A tyrosine on a β-strand, set between a helix rich in charged residues and a short loop, was the most distinctive feature of the site on the target, a bacterial YcfA family protein. The binder was a 122-residue nanobody (VHH). Nothing was measured experimentally, and all structures and effects on binding were computed predictions.

Target sequence: MFLAKYVTLSVTEIPPVQRSGSMKVREVINRLETDGWYLARTKGSHRQFKHPDKTGTVTVSGKPNVDVPIGTLKNIWRQAQLEEE

Starting binder sequence: QVQLVESGGGLVQAGGSLRLSCAASGSIFSVLYLGWYRQAPGKQRELVAVIFRSGKRHYADSVEGRSTISSDNAKNTVYLQLSSLKPEDTAVYYCNARFPSPSNPYEGDKYWGQGTQVTVSS

Residues were numbered sequentially along each chain, without an antibody numbering scheme. In the starting model, that tyrosine, target Y38, was surrounded by binder Y33, L47, V50, F52 and H58. CDR3 lay against the target helix bearing N30, R31, E33 and T34, where binder R98 and K110 formed salt bridges with E33. Binder K56 paired with target D53 in the loop, and the binder's framework residues Y37 and Q44 hydrogen-bonded to the target backbone at L39 and G44, respectively. Each round made one or more substitutions in the parent sequence, meaning the best binder up to that point, and compared the variant with it.

In round 1, the binder carrying F52W compared unfavorably with the parent sequence in computed binding. F52, in CDR2, had rested against target Y38 and P52, whereas the tryptophan variant could not be placed reliably. Tryptophan preserved aromatic character, so its larger ring system may have been a poor fit between those residues.

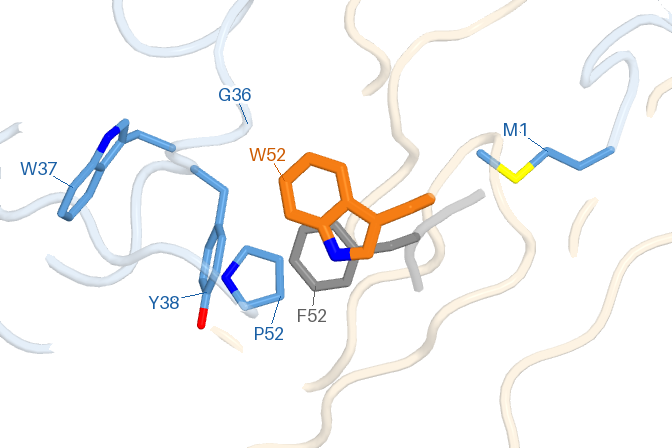
Close-up of F52W with target G36, Y38 and P52, showing the old side chain in gray, the new one in orange and target residues in blue. Each close-up shows one of several predicted models, with close polar atoms joined by dashes; the text counts only contacts that most of the models share.

In round 2, Y33M greatly weakened predicted affinity for the target. This CDR1 tyrosine had hydrogen-bonded to target E33 while lying against target Y38, linking helix and strand. Methionine offered neither a hydroxyl nor a ring, which plausibly explained why no dependable model of the complex emerged.

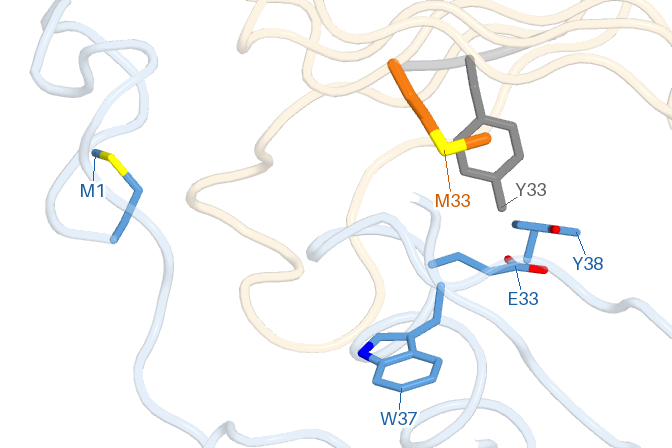
Close-up of Y33M with target E33, W37 and Y38.

With Y33Q and V50L in round 3, modelled binding went down sharply. Binder Y33 and the CDR2 residue V50 had both touched target Y38, and the variant's position was uncertain. Glutamine could in principle still donate a hydrogen bond to target E33 but lacked the aromatic face, and leucine added bulk nearby. The two effects could not be separated.

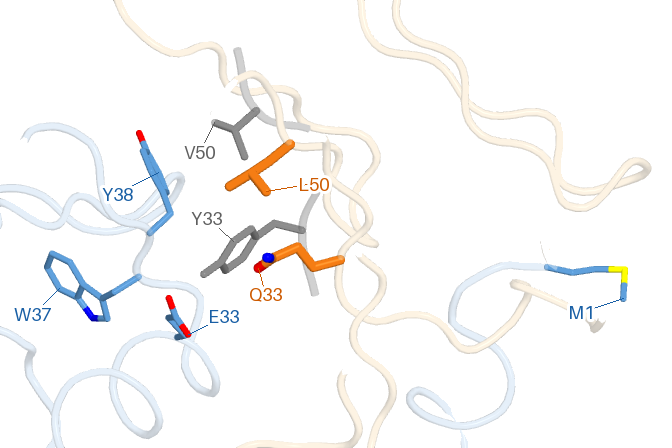
Close-up of Y33Q and V50L with target E33, W37 and Y38.

The prediction for F52E in round 4 was a large loss of binding, and the complex was poorly defined. A carboxylate replaced the ring that had covered target Y38 and P52. Charge was probably ill suited to this largely nonpolar spot, particularly with the acidic target D53 nearby.

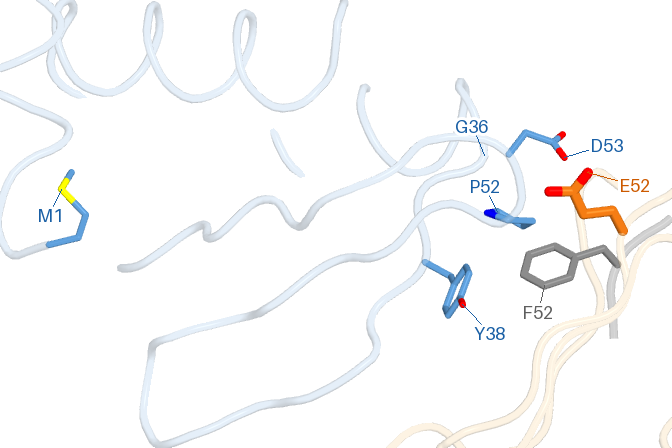
Close-up of F52E with target Y38, P52 and D53.

Computationally, the round 5 binder carrying L34E and Y106I bound far less well than the parent sequence. Binder L34, in CDR1, had made no consistent target contact, while Y106, in CDR3, had lain against target M23 and R31 and hydrogen-bonded to N30 through its own backbone. No trustworthy arrangement was obtained. Position 34 usually points into the nanobody core, so the charge may have disturbed the fold, although losing the tyrosine ring could also have been responsible.

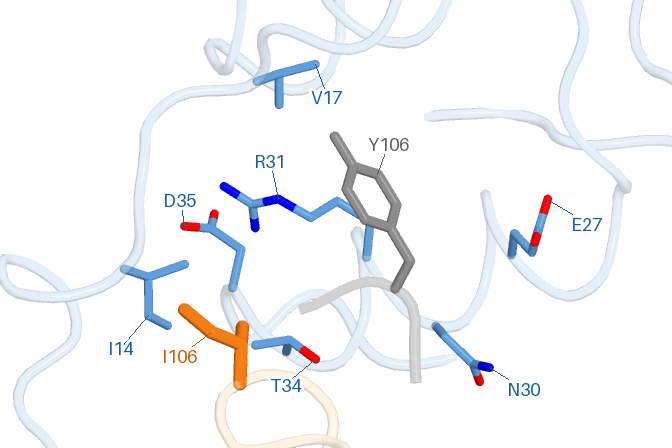
Close-up of Y106I with target N30, R31 and T34, the variant overlaid on the parent's pose.

In round 6, V50H and P105R markedly reduced predicted affinity and left the binding mode unresolved. Binder V50 had contacted target Y38, and P105, in CDR3, had touched target I14 and R31, with a hydrogen bond from its backbone to T34. Histidine may have crowded target Y38, or arginine may have loosened the loop and brought positive charge close to target R31.

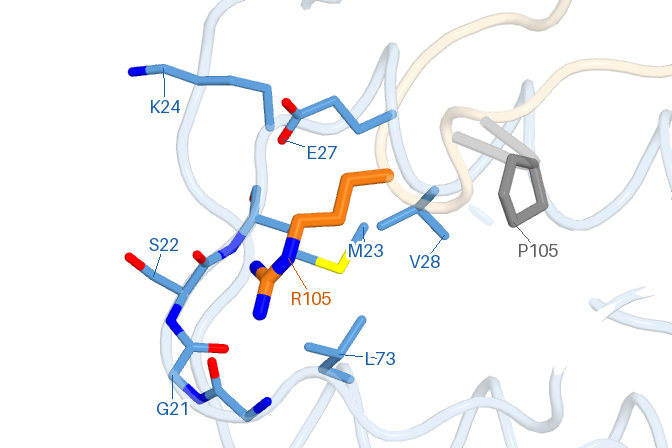
Close-up of P105R with target M23, K24 and E27, the variant overlaid on the parent's pose.

Computed binding fell steeply with S30Y and F52I in round 7. Binder S30, in CDR1, had no regular partner on the target, whereas F52 had covered target Y38 and P52. The variant did not settle into a credible complex. Branched isoleucine may have been a poor replacement for a flat ring, but the added tyrosine could not be excluded as a cause.

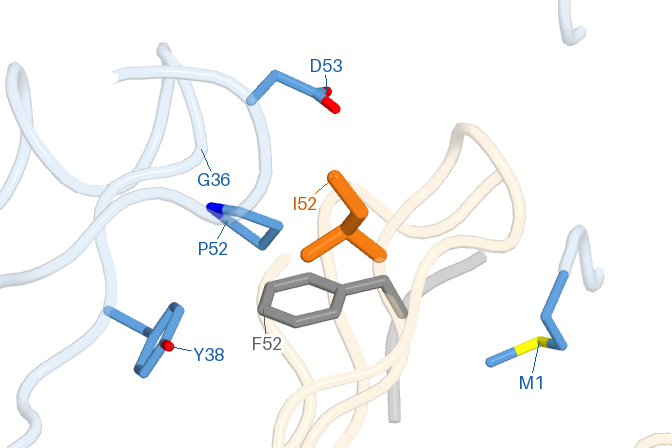
Close-up of F52I with target Y38, P52 and D53.

For Y33D and Y106F in round 8, the predicted result was a large loss, without a reliable placement. Aspartate put a negative charge where binder Y33 had bonded to the acidic target E33, and removed the ring beside target Y38. Phenylalanine retained the ring that had met target M23 and R31. The aspartate therefore seemed the likelier cause, although neither substitution was tested alone.

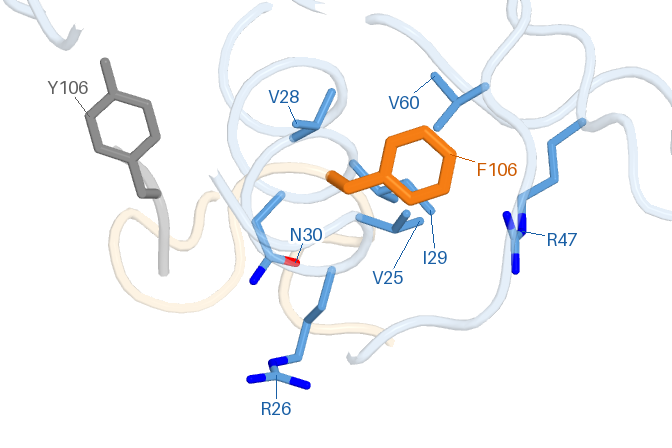
Close-up of Y106F with target R26, I29 and N30, the variant overlaid on the parent's pose.

In round 9, the binder carrying L32S and R53T compared unfavorably with the parent sequence in modelled binding. Binder L32, in CDR1, had leaned on target T34, and R53, in CDR2, had no lasting contact. The variant's orientation was uncertain. Serine may have offered target T34 too little nonpolar surface, though removing the arginine may also have mattered.

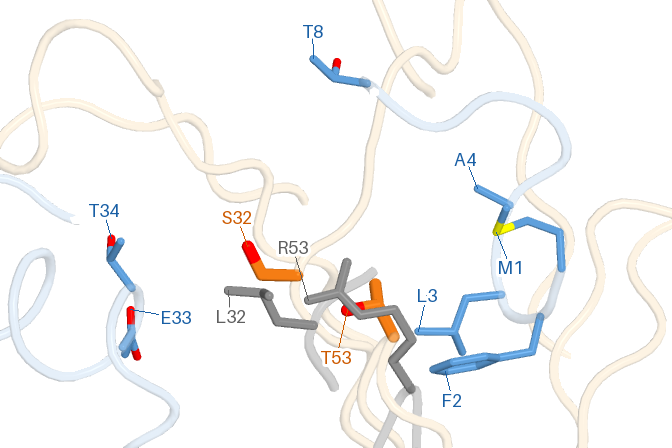
Close-up of L32S and R53T with target L3, E33 and T34.

In round 10, Y33G and L34F strongly weakened predicted affinity. Glycine removed the entire side chain that had reached target E33 and Y38, while phenylalanine enlarged a probably inward-facing residue that had not engaged the target. Either could have accounted for the ill-defined complex. The starting binder was still the parent sequence.

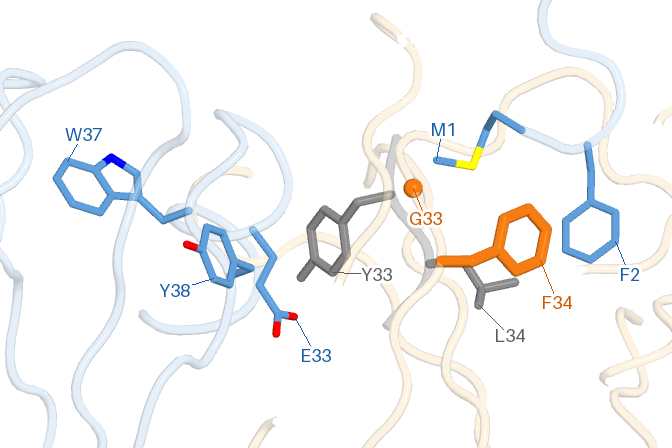
Close-up of Y33G and L34F with target E33, W37 and Y38, the variant overlaid on the parent's pose.

With S54T and H58A in round 11, predicted binding went up. Both lay in CDR2. Position 54 had no persistent target contact as either serine or threonine, and alanine at 58 still touched target Y38, as histidine had, while the binder shifted on the target. The smaller side chain may have let the tyrosine sit more comfortably, but neither substitution could be credited alone. Both were carried into the new parent sequence.

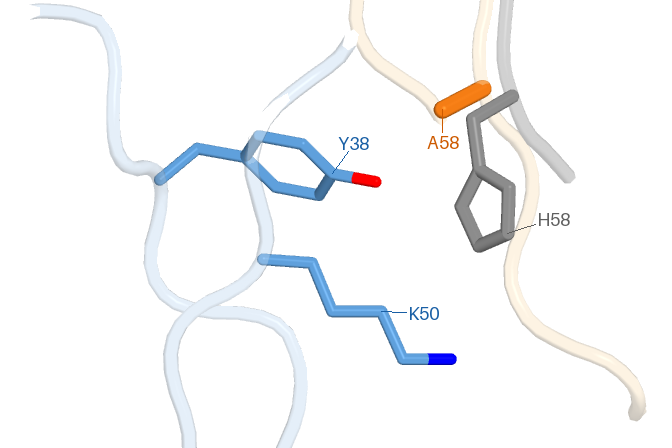
Close-up of H58A with target Y38 and K50.

The call for R53S in round 12 was essentially no change in computed binding. The arginine had made no consistent contact, and the serine only grazed target L3. The binder moved, bringing its V31 against target F2 and L3, with a hydrogen bond between the backbones of V31 and F2. These additions near the target's N-terminus brought no evident advantage, and the substitution was not kept.

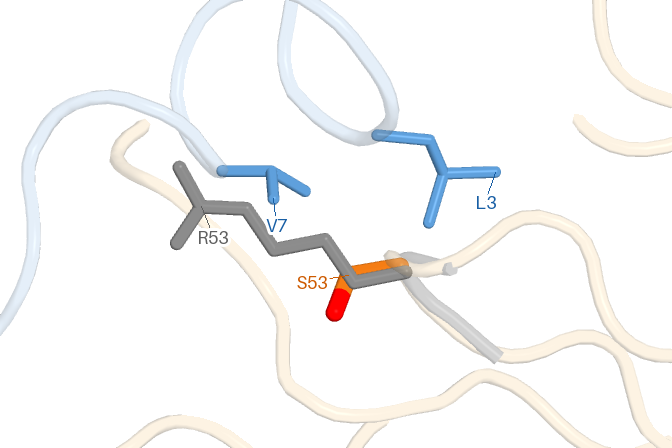
Close-up of R53S with target L3 and V7, the parent binder overlaid on the new pose.

Computationally, the round 13 binder carrying L32I bound far better than the parent sequence. Isoleucine rested on target T34 just as leucine had, but the neighboring binder Y33 now also packed against target E33, and binder P105 gained a main-chain hydrogen bond with target R31. The β-branched isomer may have seated CDR1 and CDR3 more snugly on the helix while keeping the contact nonpolar. L32I joined S54T and H58A in the parent sequence.

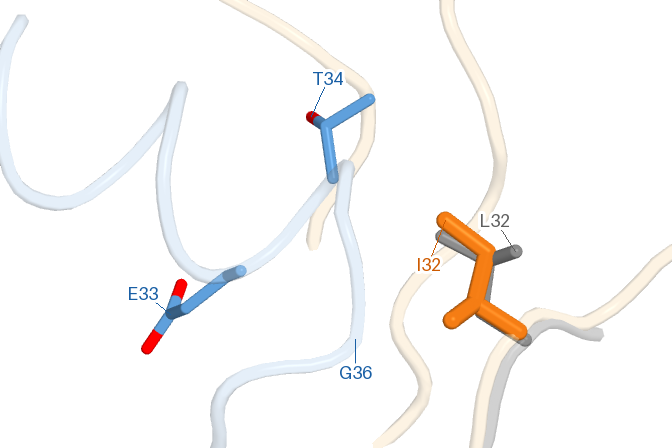
Close-up of L32I with target E33, T34 and G36.

In round 14, G108T greatly lowered predicted affinity. The CDR3 glycine had not engaged the target, whereas threonine touched and hydrogen-bonded to target N30. The binder shifted, with its K110 also bonding to N30 and its F52 reaching target G36. However, binder R98 lost its hydrogen bond to N30, P105 lost both its packing and its main-chain bond with target R31, and binder E107 approached the like-charged target E27. The new bonds apparently displaced a better arrangement, perhaps one needing glycine's small size or backbone freedom. The parent sequence was retained.

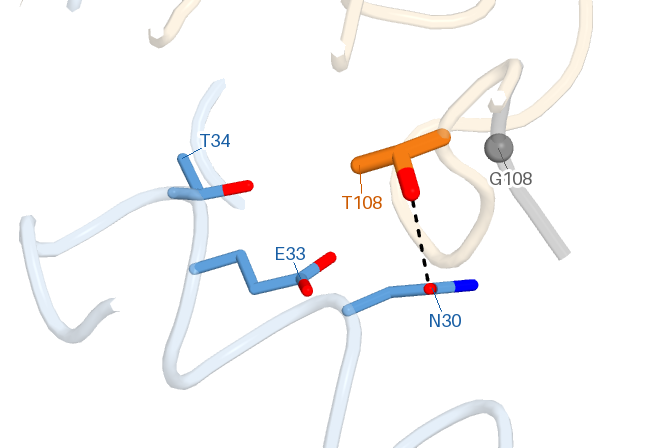
Close-up of G108T with target N30, E33 and T34, the parent binder overlaid on the new pose.

Modelled binding stayed about level with E107D in round 15. Glutamate and aspartate each only brushed target N30, so shortening this peripheral CDR3 side chain while preserving its charge probably altered little. The substitution was not adopted.

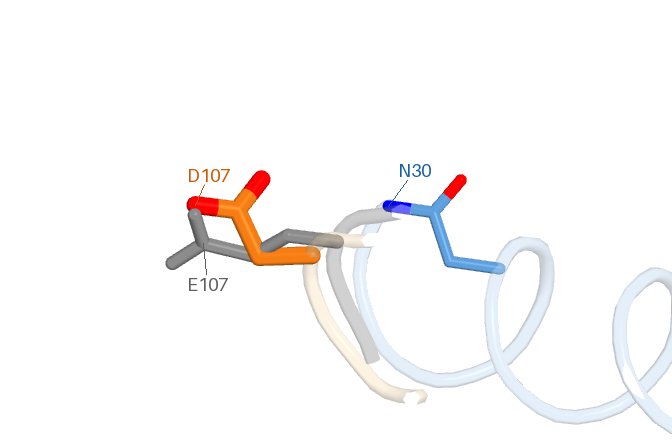
Close-up of E107D with target N30.

The prediction for R53S together with G108T in round 16 was a large loss. Neither original residue had a stable contact with the target, yet the variant could not be positioned with confidence. G108T alone had been similarly costly, so it was probably sufficient to explain the result.

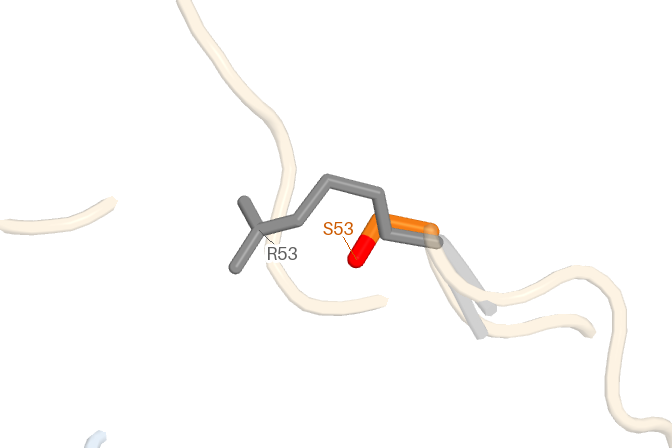
Close-up of R53S, the variant overlaid on the parent's pose, with no target residue near enough to be drawn.

In round 17, the binder carrying R53S alone, now on the I32-containing parent sequence, compared unfavorably in computed binding. Where arginine had lacked a regular partner, serine lightly touched target L3, A4 and V7. The binder again moved, placing its A24, I28 and V31 against target F2, and the main-chain bond between binder P105 and target R31 was lost. That bond had appeared only with L32I, which may explain why a substitution that was neutral in round 12 now carried a cost. Arginine was retained.

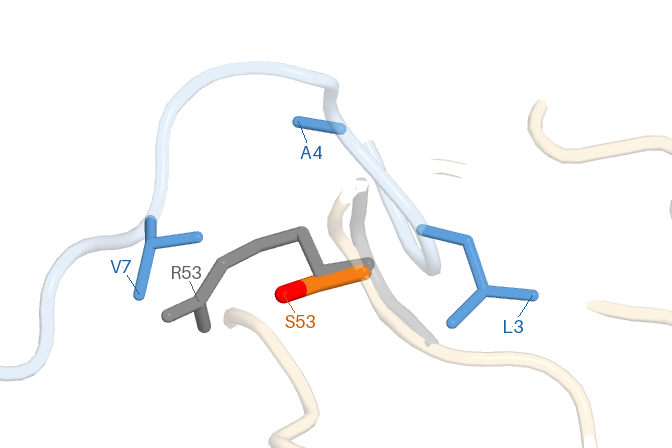
Close-up of R53S with target L3, A4 and V7, the parent binder overlaid on the new pose.

In round 18, F52L severely weakened predicted affinity. Leucine kept the contact with target P52 but met G36 in place of Y38. As the binder shifted, its P105 lost the main-chain bond to target R31 and its K110 no longer packed against target E33. Hydrophobicity alone thus seemed insufficient at position 52, where the phenyl ring may have helped hold the whole binder in register.

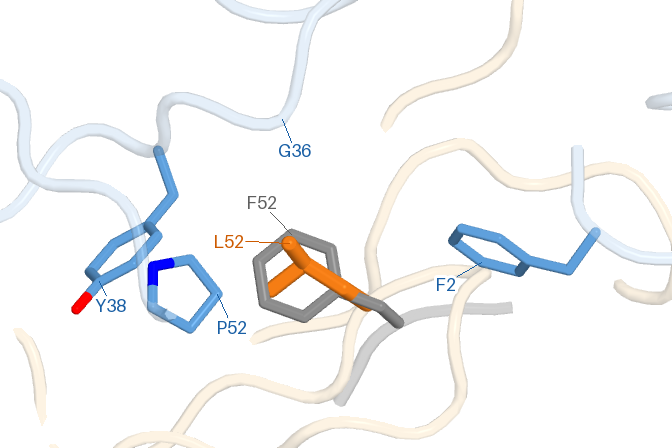
Close-up of F52L with target G36, Y38 and P52, the parent binder overlaid on the new pose.

With F52G and P105E in round 19, predicted binding went down. Glycine lost target Y38 and scarcely reached P52, while glutamate gave up proline's packing and backbone bonds with target R31 and T34 and only skimmed E27. In the shifted complex, binder T54 touched and hydrogen-bonded to target D53, and binder Y33 met target G36. Against this, binder Y33 lost its bond to target E33, K56 its salt bridge with target D53, and A58 its contact with target Y38. The contacts did not explain why the decline was milder than with F52L alone. Neither substitution was kept.

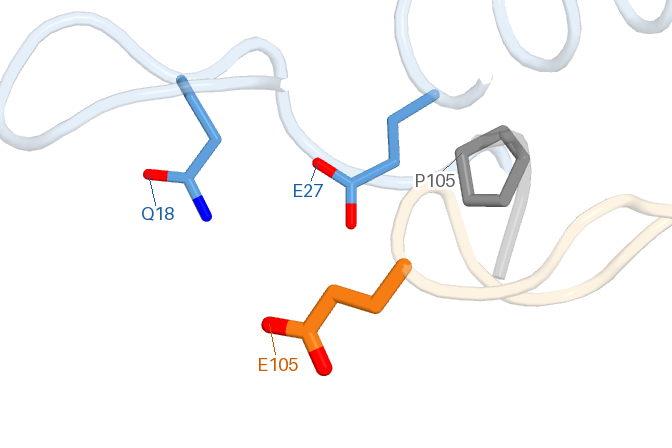
Close-up of P105E with target Q18 and E27, the parent binder overlaid on the new pose.

The best design overall was that of round 13, carrying L32I, S54T and H58A. It was predicted to bind far better than the starting nanobody, and its interface was modelled with confidence.

Final binder sequence: QVQLVESGGGLVQAGGSLRLSCAASGSIFSVIYLGWYRQAPGKQRELVAVIFRTGKRAYADSVEGRSTISSDNAKNTVYLQLSSLKPEDTAVYYCNARFPSPSNPYEGDKYWGQGTQVTVSS

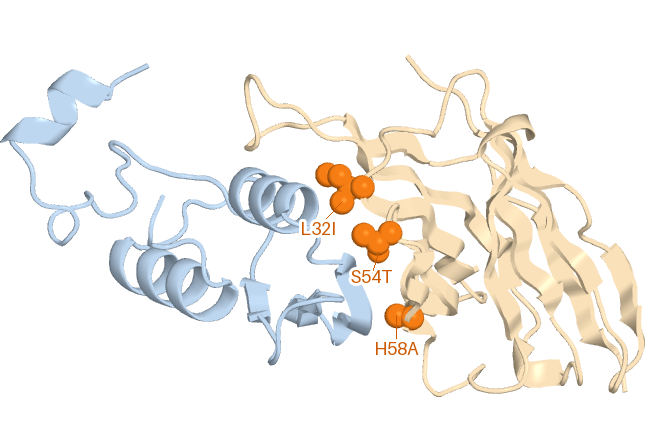
The whole final complex, with the target in pale blue, the binder in pale orange and side chains differing from the start as orange spheres.

Taken together, the predictions favored a binder that enclosed target Y38 while holding the adjacent helix. Around Y38, they favored phenylalanine at binder position 52, also covering target P52, and tyrosine at 33, also bonding to target E33. Every variant replacing either ring fared worse, although several carried a second substitution. Binder L47 and V50 completed this nonpolar patch, and alanine sufficed at 58, where it had been introduced together with T54.

On the helix, the predictions favored isoleucine at binder position 32 against target T34, and a CDR3 that kept P105 and Y106 against target R31, with glycine at 108. Binder position 107 tolerated either acidic residue. The salt bridges from binder R98 and K110 to target E33 and from K56 to target D53 persisted in the best design, as did the framework hydrogen bonds from Y37 and Q44, but these positions were never varied. The predictions argued against charge, extra bulk or an aliphatic side chain at binder position 52, loss of the tyrosine at 33, and threonine at 108. They also disfavored gaining contacts with target N30 or the target's N-terminus at the expense of the established hold on the helix.